Reshaping a nanobody against an archaeal ferredoxin-type protein

Our target was a 4Fe-4S ferredoxin-type domain-containing protein from Candidatus Thermoplasmatota.

Target sequence: MKKDYEEGEIKITIDLDKCTGTGECAVACPVEIFEVVDGKAVCKNVGECIECCACVNACPNSAIEHTSC

Starting nanobody, numbered sequentially: QVQLVESGGGLVQAGGSLRLSCAASGSTEGALSMGWYRQAPGKQRELVAVIIRGEYIYYADSVEGRSTISSDNAKNTVYLQLSSLKPEDTAVYYCNARFLNEEEPGEVDEYWGQGTQVTVSS

Here is the predicted structure of the unmutated complex.
Amino acid sequence: MKKDYEEGEIKITIDLDKCTGTGECAVACPVEIFEVVDGKAVCKNVGECIECCACVNACPNSAIEHTSC
Amino acid sequence: QVQLVESGGGLVQAGGSLRLSCAASGSTEGALSMGWYRQAPGKQRELVAVIIRGEYIYYADSVEGRSTISSDNAKNTVYLQLSSLKPEDTAVYYCNARFLNEEEPGEVDEYWGQGTQVTVSS
Repeated sequence: MKKDYEEGEIKITIDLDKCTGTGECAVACPVEIFEVVDGKAVCKNVGECIECCACVNACPNSAIEHTSC
Repeated sequence: QVQLVESGGGLVQAGGSLRLSCAASGSTEGALSMGWYRQAPGKQRELVAVIIRGEYIYYADSVEGRSTISSDNAKNTVYLQLSSLKPEDTAVYYCNARFLNEEEPGEVDEYWGQGTQVTVSS
């Protein structure tokens, strides 16, 4: 099951079946738009994203997809 | 606990180069990210470059093509080489390290250095 978070031309998708909730995306994001809720990553404030792709590259399970990455 | 100490800043003429160093006291083993930020007078702190898991590197658009971030794990040191420096690069440069918090997933265990001043004159 995948969850989409979208603002403007940026879409971030979290694959909840792959996500283990260890928090790498939240820690890696320099604008801190991720958090861990109930053992799964969630995204907030997508509009603050700087498109650095740190979240995609930090996730050990490749659970995050990003339109700019 | 980790302490970060930056060095290598100074006054340089436009077109010049500097190499900034960030020495860690304590182990940076297991750091998710190591990176450099900068803050110019009257502006917000901004990301300059970051290494994720010692592998993925991102550069801010403002320094892409003019900067290189690297690390020496044996010395617990991260470097930022800046070249083709412009007056707009004048700022305090801060080293940053971020760790996973095993007890609170998603919480950031974050450490900052004191900063090193880079001043680029025309």

Nothing here rests on binding measurements; every structure and effect was predicted.

We began by changing the binder's tyrosine 58 to glycine and phenylalanine 99 to tyrosine. Tyr58 rested against target Cys52, and Phe99 grazed target Val27. The prediction: binding was sharply down. No reliable pose emerged, perhaps because glycine left nothing to cover Cys52.

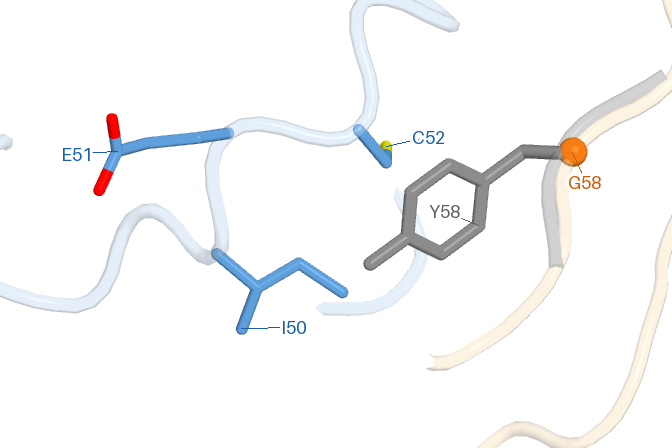
Tyrosine 58 to glycine, overlaid on the earlier pose, with the old side chain gray, the new orange, and target Ile50, Glu51 and Cys52 blue. The close-ups each come from a single predicted structure, whose polar contacts are dashed; the text goes by what most predictions agree on, which may be fewer bonds.

Round two changed arginine 53 to tyrosine and glycine 106 to histidine. Arg53 formed a salt bridge with target Glu24 and hydrogen-bonded to target Ala58's backbone; Gly106 skimmed target Gly23 and Val36. Placed in the running best, the pair shifted predicted binding very unfavorably. Without a dependable pose, lost charge pairing and crowding were only guesses.

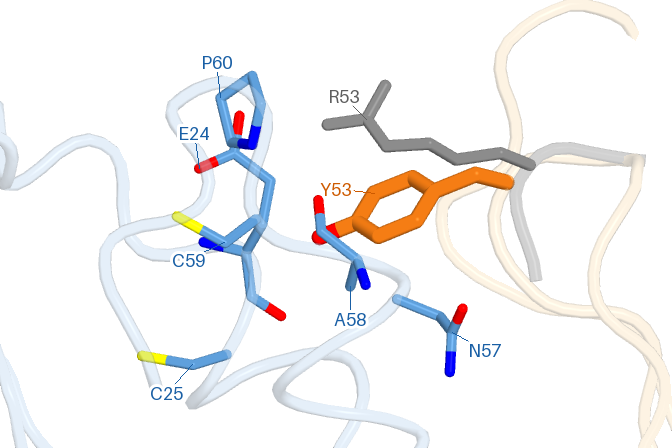
Arginine 53 to tyrosine, overlaid on the earlier pose, near target Glu24 and Ala58.

Next came leucine 100 to arginine and glycine 106 to methionine. Leu100 lay against target Glu24 and Val27. Honestly, the modelled mutant looked like a step backward. Arg100 paired with Glu24 and Met106 met target Gly23, but the binder shifted, shedding contacts at Leu32 and Leu47, possibly to accommodate the bulk.

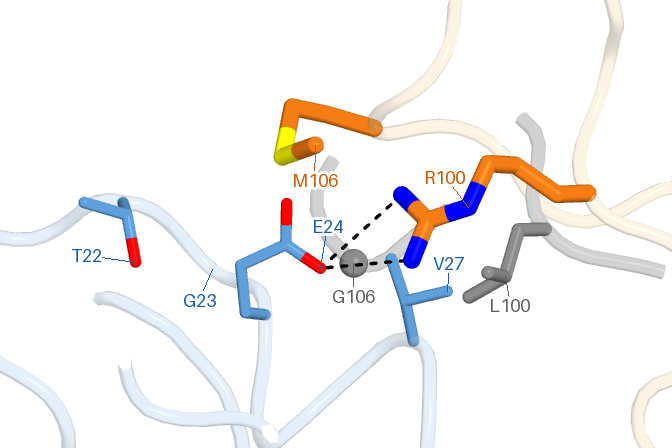
Leucine 100 to arginine and glycine 106 to methionine near target Gly23 and Glu24, with the old binder overlaid on the new pose.

Round four changed leucine 32 to asparagine and tyrosine 58 to valine. Leu32 covered target Glu24, Val27 and Ala28. Relative to the running best, this made a roughly equivalent predicted binder. Asn32 kept only Val27, while Val58 still reached target Cys52. New contacts with target Pro30 may have compensated.

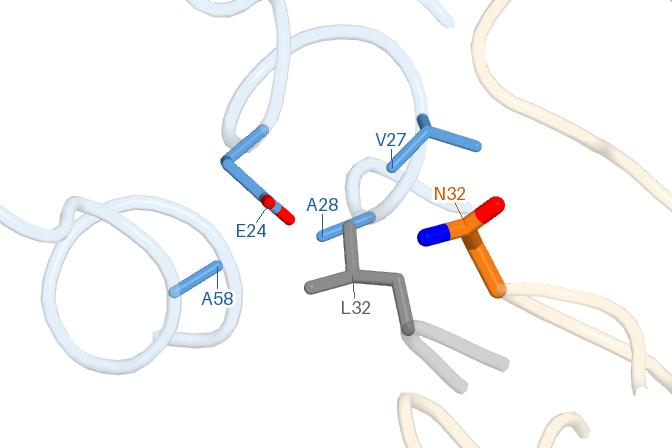
Leucine 32 to asparagine near target Glu24, Val27 and Ala28.

Then came leucine 100 to proline and glycine 106 to aspartate, both beside the target's Glu24 helix. Here the computed call was binding far down. No convincing pose appeared. Proline may have distorted the loop, or the acidic surface repelled aspartate.

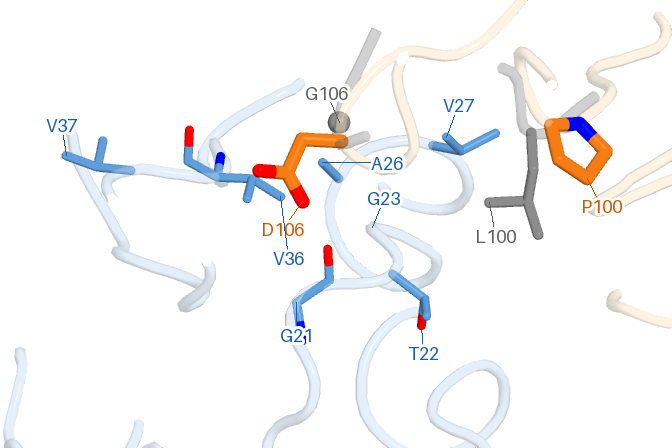
Leucine 100 to proline and glycine 106 to aspartate, overlaid on the earlier pose, near target Gly23 and Val27.

Round six changed arginine 53 to isoleucine and proline 105 to valine. Pro105 leaned on target Thr22 and Val36. In the running best, these pushed predicted binding steeply downward. The pose was unresolved; losing arginine's polar bonds or proline's stiffness could have been responsible.

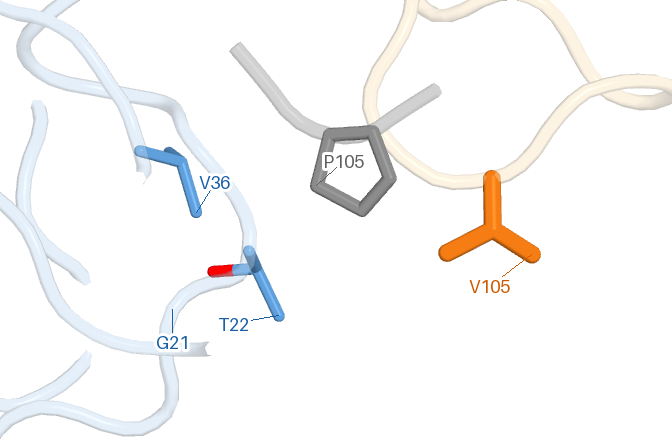
Proline 105 to valine, overlaid on the earlier pose, near target Thr22 and Val36.

Round seven changed leucine 32 to isoleucine and tyrosine 56 to aspartate. Tyr56 hydrogen-bonded to target Cys52's backbone and lay against target Cys53 and Asn57. Frankly, the prediction looked like a setback. Ile32 held only target Val27, and Asp56 made no lasting contact, probably being too short to replace the ring.

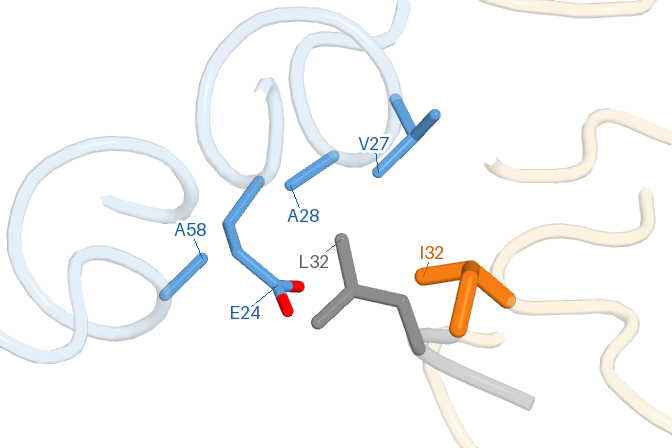
Leucine 32 to isoleucine near target Val27 and Ala28.

Next were tyrosine 56 to histidine, by target Cys52, and glycine 106 to isoleucine, by target Gly23. Against the running best, they made a much poorer predicted binder. No trustworthy pose remained, conceivably because branched isoleucine did not fit glycine's space.

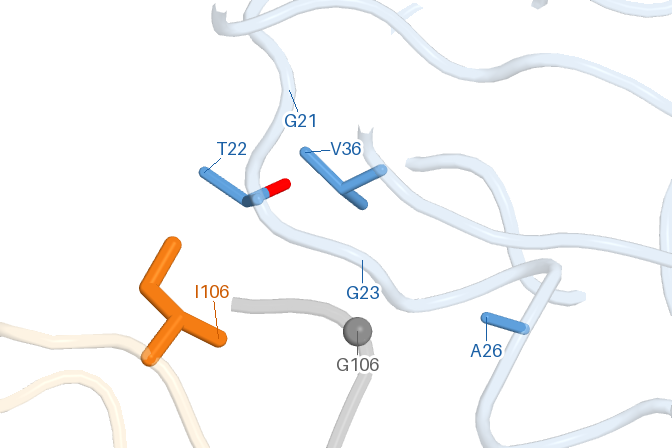
Glycine 106 to isoleucine, overlaid on the earlier pose, near target Gly23 and Val36.

Round nine changed serine 33 to threonine and valine 108 to proline. Ser33 had no stable partner; Val108 touched target Val27. The call: predicted binding was up, and both changes entered the running best. Thr33 reached target Ala28 and Pro108 kept Val27, although Arg53 lost its salt bridge. Threonine's extra methyl or a stiffer loop may have helped.

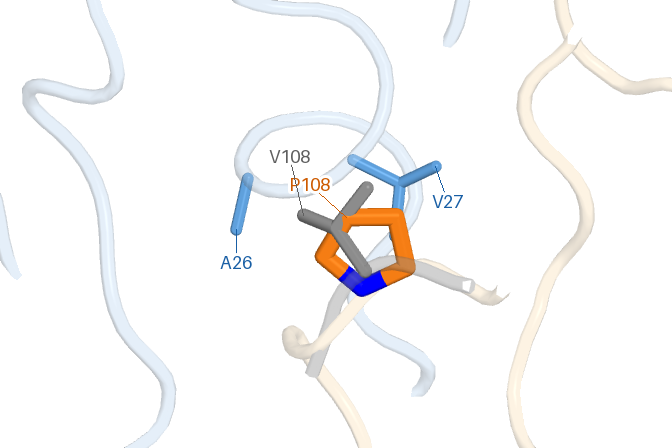
Valine 108 to proline near target Ala26 and Val27.

On that design came tyrosine 56 to leucine and tyrosine 58 to methionine. Together, the rings covered target Ile50, Cys52, Cys53 and Asn57. Installing the pair shifted modelled binding very unfavorably. Leu56 kept only Asn57 and Met58 made glancing contact, suggesting that aliphatic chains covered this patch less well.

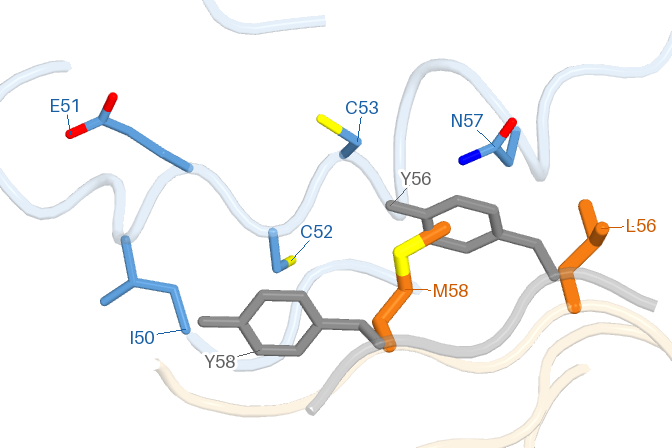
Tyrosine 56 to leucine and tyrosine 58 to methionine near target Cys52 and Asn57.

Round eleven changed proline 105 to methionine and glycine 106 to tyrosine, both bordering target Val36. Honestly, this looked like a long step backward in the prediction. Met105 met target Thr22, Tyr106 took over Val36, and Tyr56 lost its hydrogen bond. The loop's shape may have depended on proline and glycine.

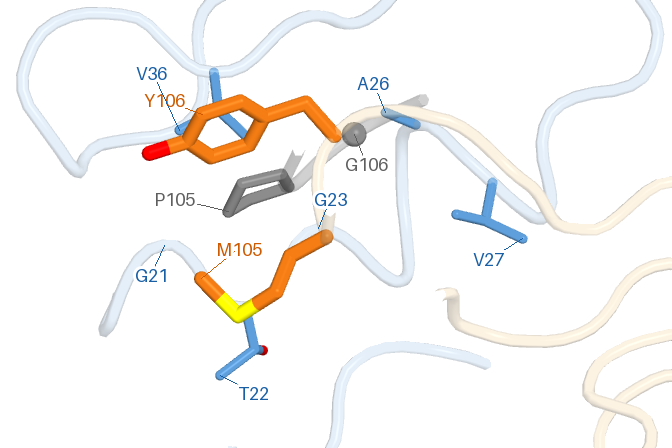
Proline 105 to methionine and glycine 106 to tyrosine near target Thr22 and Val36.

Then came arginine 53 to glycine and arginine 98 to leucine. Arg98 hydrogen-bonded to the target backbone at Val27 and Cys29 and paired with target Glu32. Relative to the running best, the predicted binder was far poorer. It found no credible pose, plausibly because neither replacement could supply arginine's polar bonds.

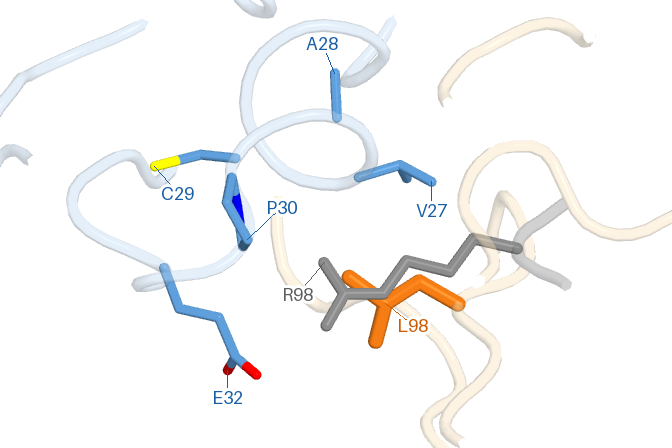
Arginine 98 to leucine near target Val27, Cys29 and Glu32.

Round thirteen changed leucine 32 to methionine, on the target's Glu24 helix, and proline 105 to valine, on target Val36. The computed verdict: binding was well down. Met32 preserved leucine's contacts, but Val105 scarcely reached Val36 and Arg98 loosened against target Val27, making proline's loss the likelier cause.

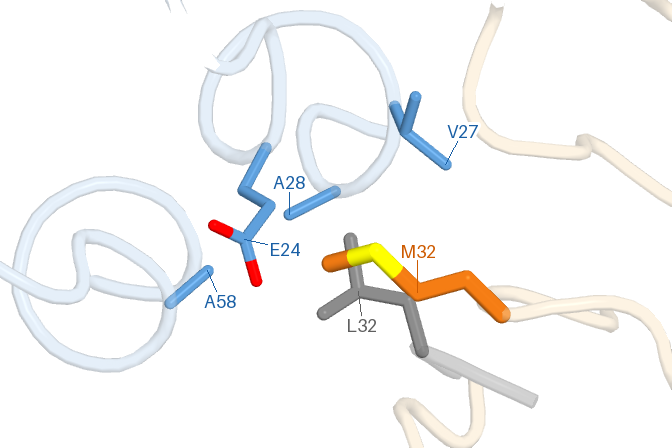
Leucine 32 to methionine near target Glu24, Val27 and Ala28.

Next were tyrosine 58 to lysine, against target Ile50 and Cys52, and glycine 106 to proline, by target Gly23. Placed in the running best, they moved predicted binding strongly downward. Lys58 touched Cys52 and Pro106 touched Gly23, but binder Leu47 left target Pro30, suggesting a disturbed fit.

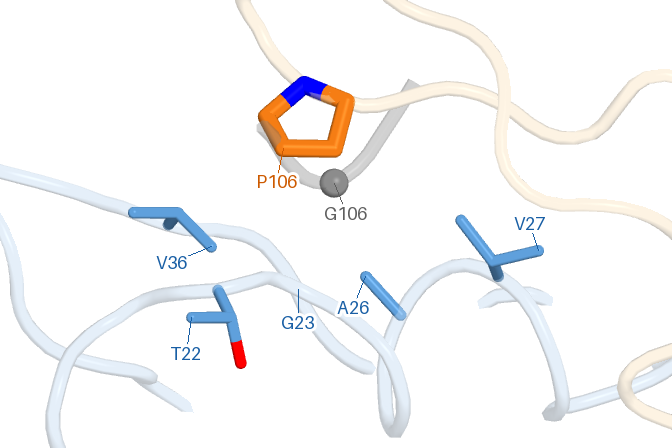
Glycine 106 to proline near target Gly23 and Val36.

Round fifteen changed tyrosine 58 to isoleucine and proline 105 to methionine, at target Cys52 and Val36 respectively. Candidly, the modelled mutant looked worse. Both contacts survived and others appeared, while Tyr56 lost its hydrogen bond. The contacts offered no clear explanation.

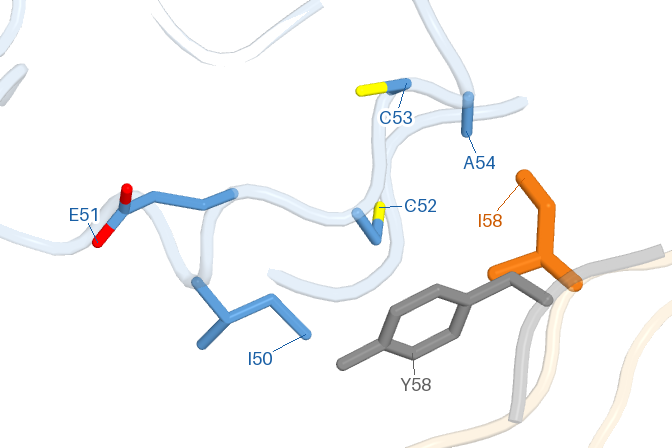
Tyrosine 58 to isoleucine near target Cys52 and Ala54.

Then came leucine 32 to valine, over target Val27, and tyrosine 58 to phenylalanine, over target Cys52. Compared with the running best, they made an about equivalent predicted binder. Both contacts persisted, so similar hydrophobic shapes apparently sufficed, even though Tyr56 again lost its hydrogen bond.

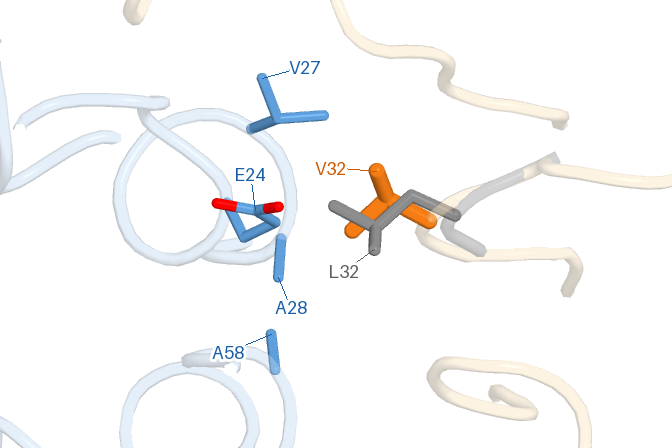
Leucine 32 to valine near target Glu24, Val27 and Ala28.

Round seventeen changed isoleucine 52 to valine and aspartate 109 to asparagine. Ile52 sat against target Ala54 and Ala58; Asp109 had no consistent contact. The prediction was binding up, and both were carried forward. Val52 kept both alanines, Leu32 reached Ala58, and Arg53 regained target Glu24. A smaller side chain may have allowed closer seating, or removing negative charge suited this acidic target.

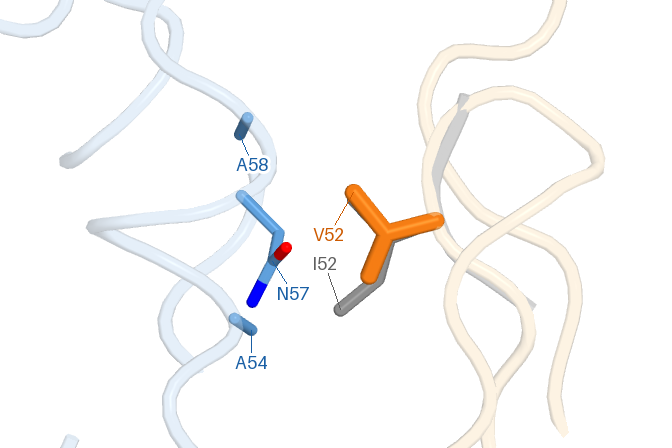
Isoleucine 52 to valine near target Ala54 and Ala58.

Round eighteen changed tyrosine 58 to valine, on target Cys52, and glycine 106 to serine, by target Val36. In the running best, they shifted predicted binding very unfavorably. Val58 kept Cys52 and Ser106 hydrogen-bonded to Val36's backbone, but Leu32 lost target Ala58. Valine had been tolerated in round four, so suspicion fell on serine.

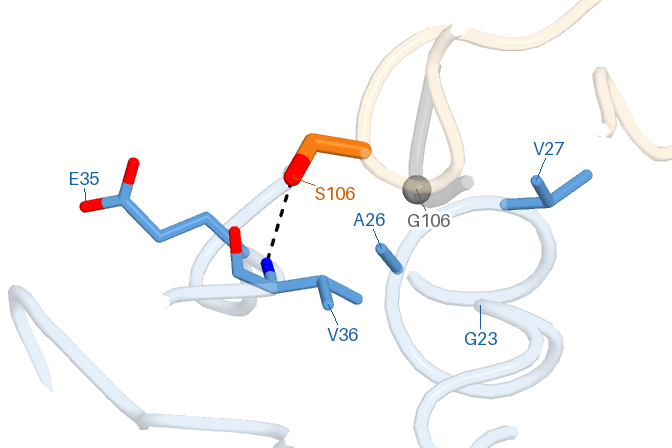
Glycine 106 to serine near target Glu35 and Val36.

The overall best carried Thr33, Val52, Pro108 and Asn109. It was predicted to bind far better than the start, with a confidently modelled interface.

Its sequence: QVQLVESGGGLVQAGGSLRLSCAASGSTEGALTMGWYRQAPGKQRELVAVIVRGEYIYYADSVEGRSTISSDNAKNTVYLQLSSLKPEDTAVYYCNARFLNEEEPGEPNEYWGQGTQVTVSS

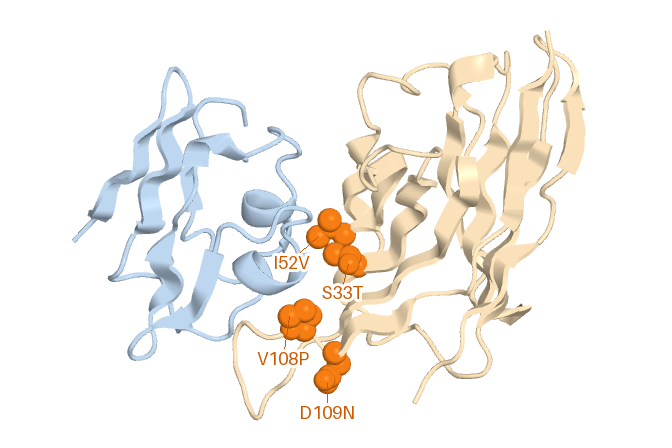
The final complex, with the target pale blue, the binder pale orange and the changed side chains as orange spheres.

So what did this target want? The predictions favored binder arginines at 53 and 98, pairing with target Glu24 and Glu32 and bonding to backbone. They favored hydrophobic cover of the target's helices from Leu32, Val52, Leu100 and Pro108, alongside Thr33, with a neutral residue at 109. Near target Cys52 they favored Tyr56 and Tyr58, although phenylalanine, and in one pairing valine, passed at 58.

Changes always came in pairs, so individual credit remained uncertain. Still, every pair that replaced Arg53, Tyr56, Arg98, Leu100, Pro105 or Gly106 fared worse. The predictions argued against stripping those arginines, shrinking Tyr56, or disturbing the proline and glycine in that loop, even when the replacement offered new contacts.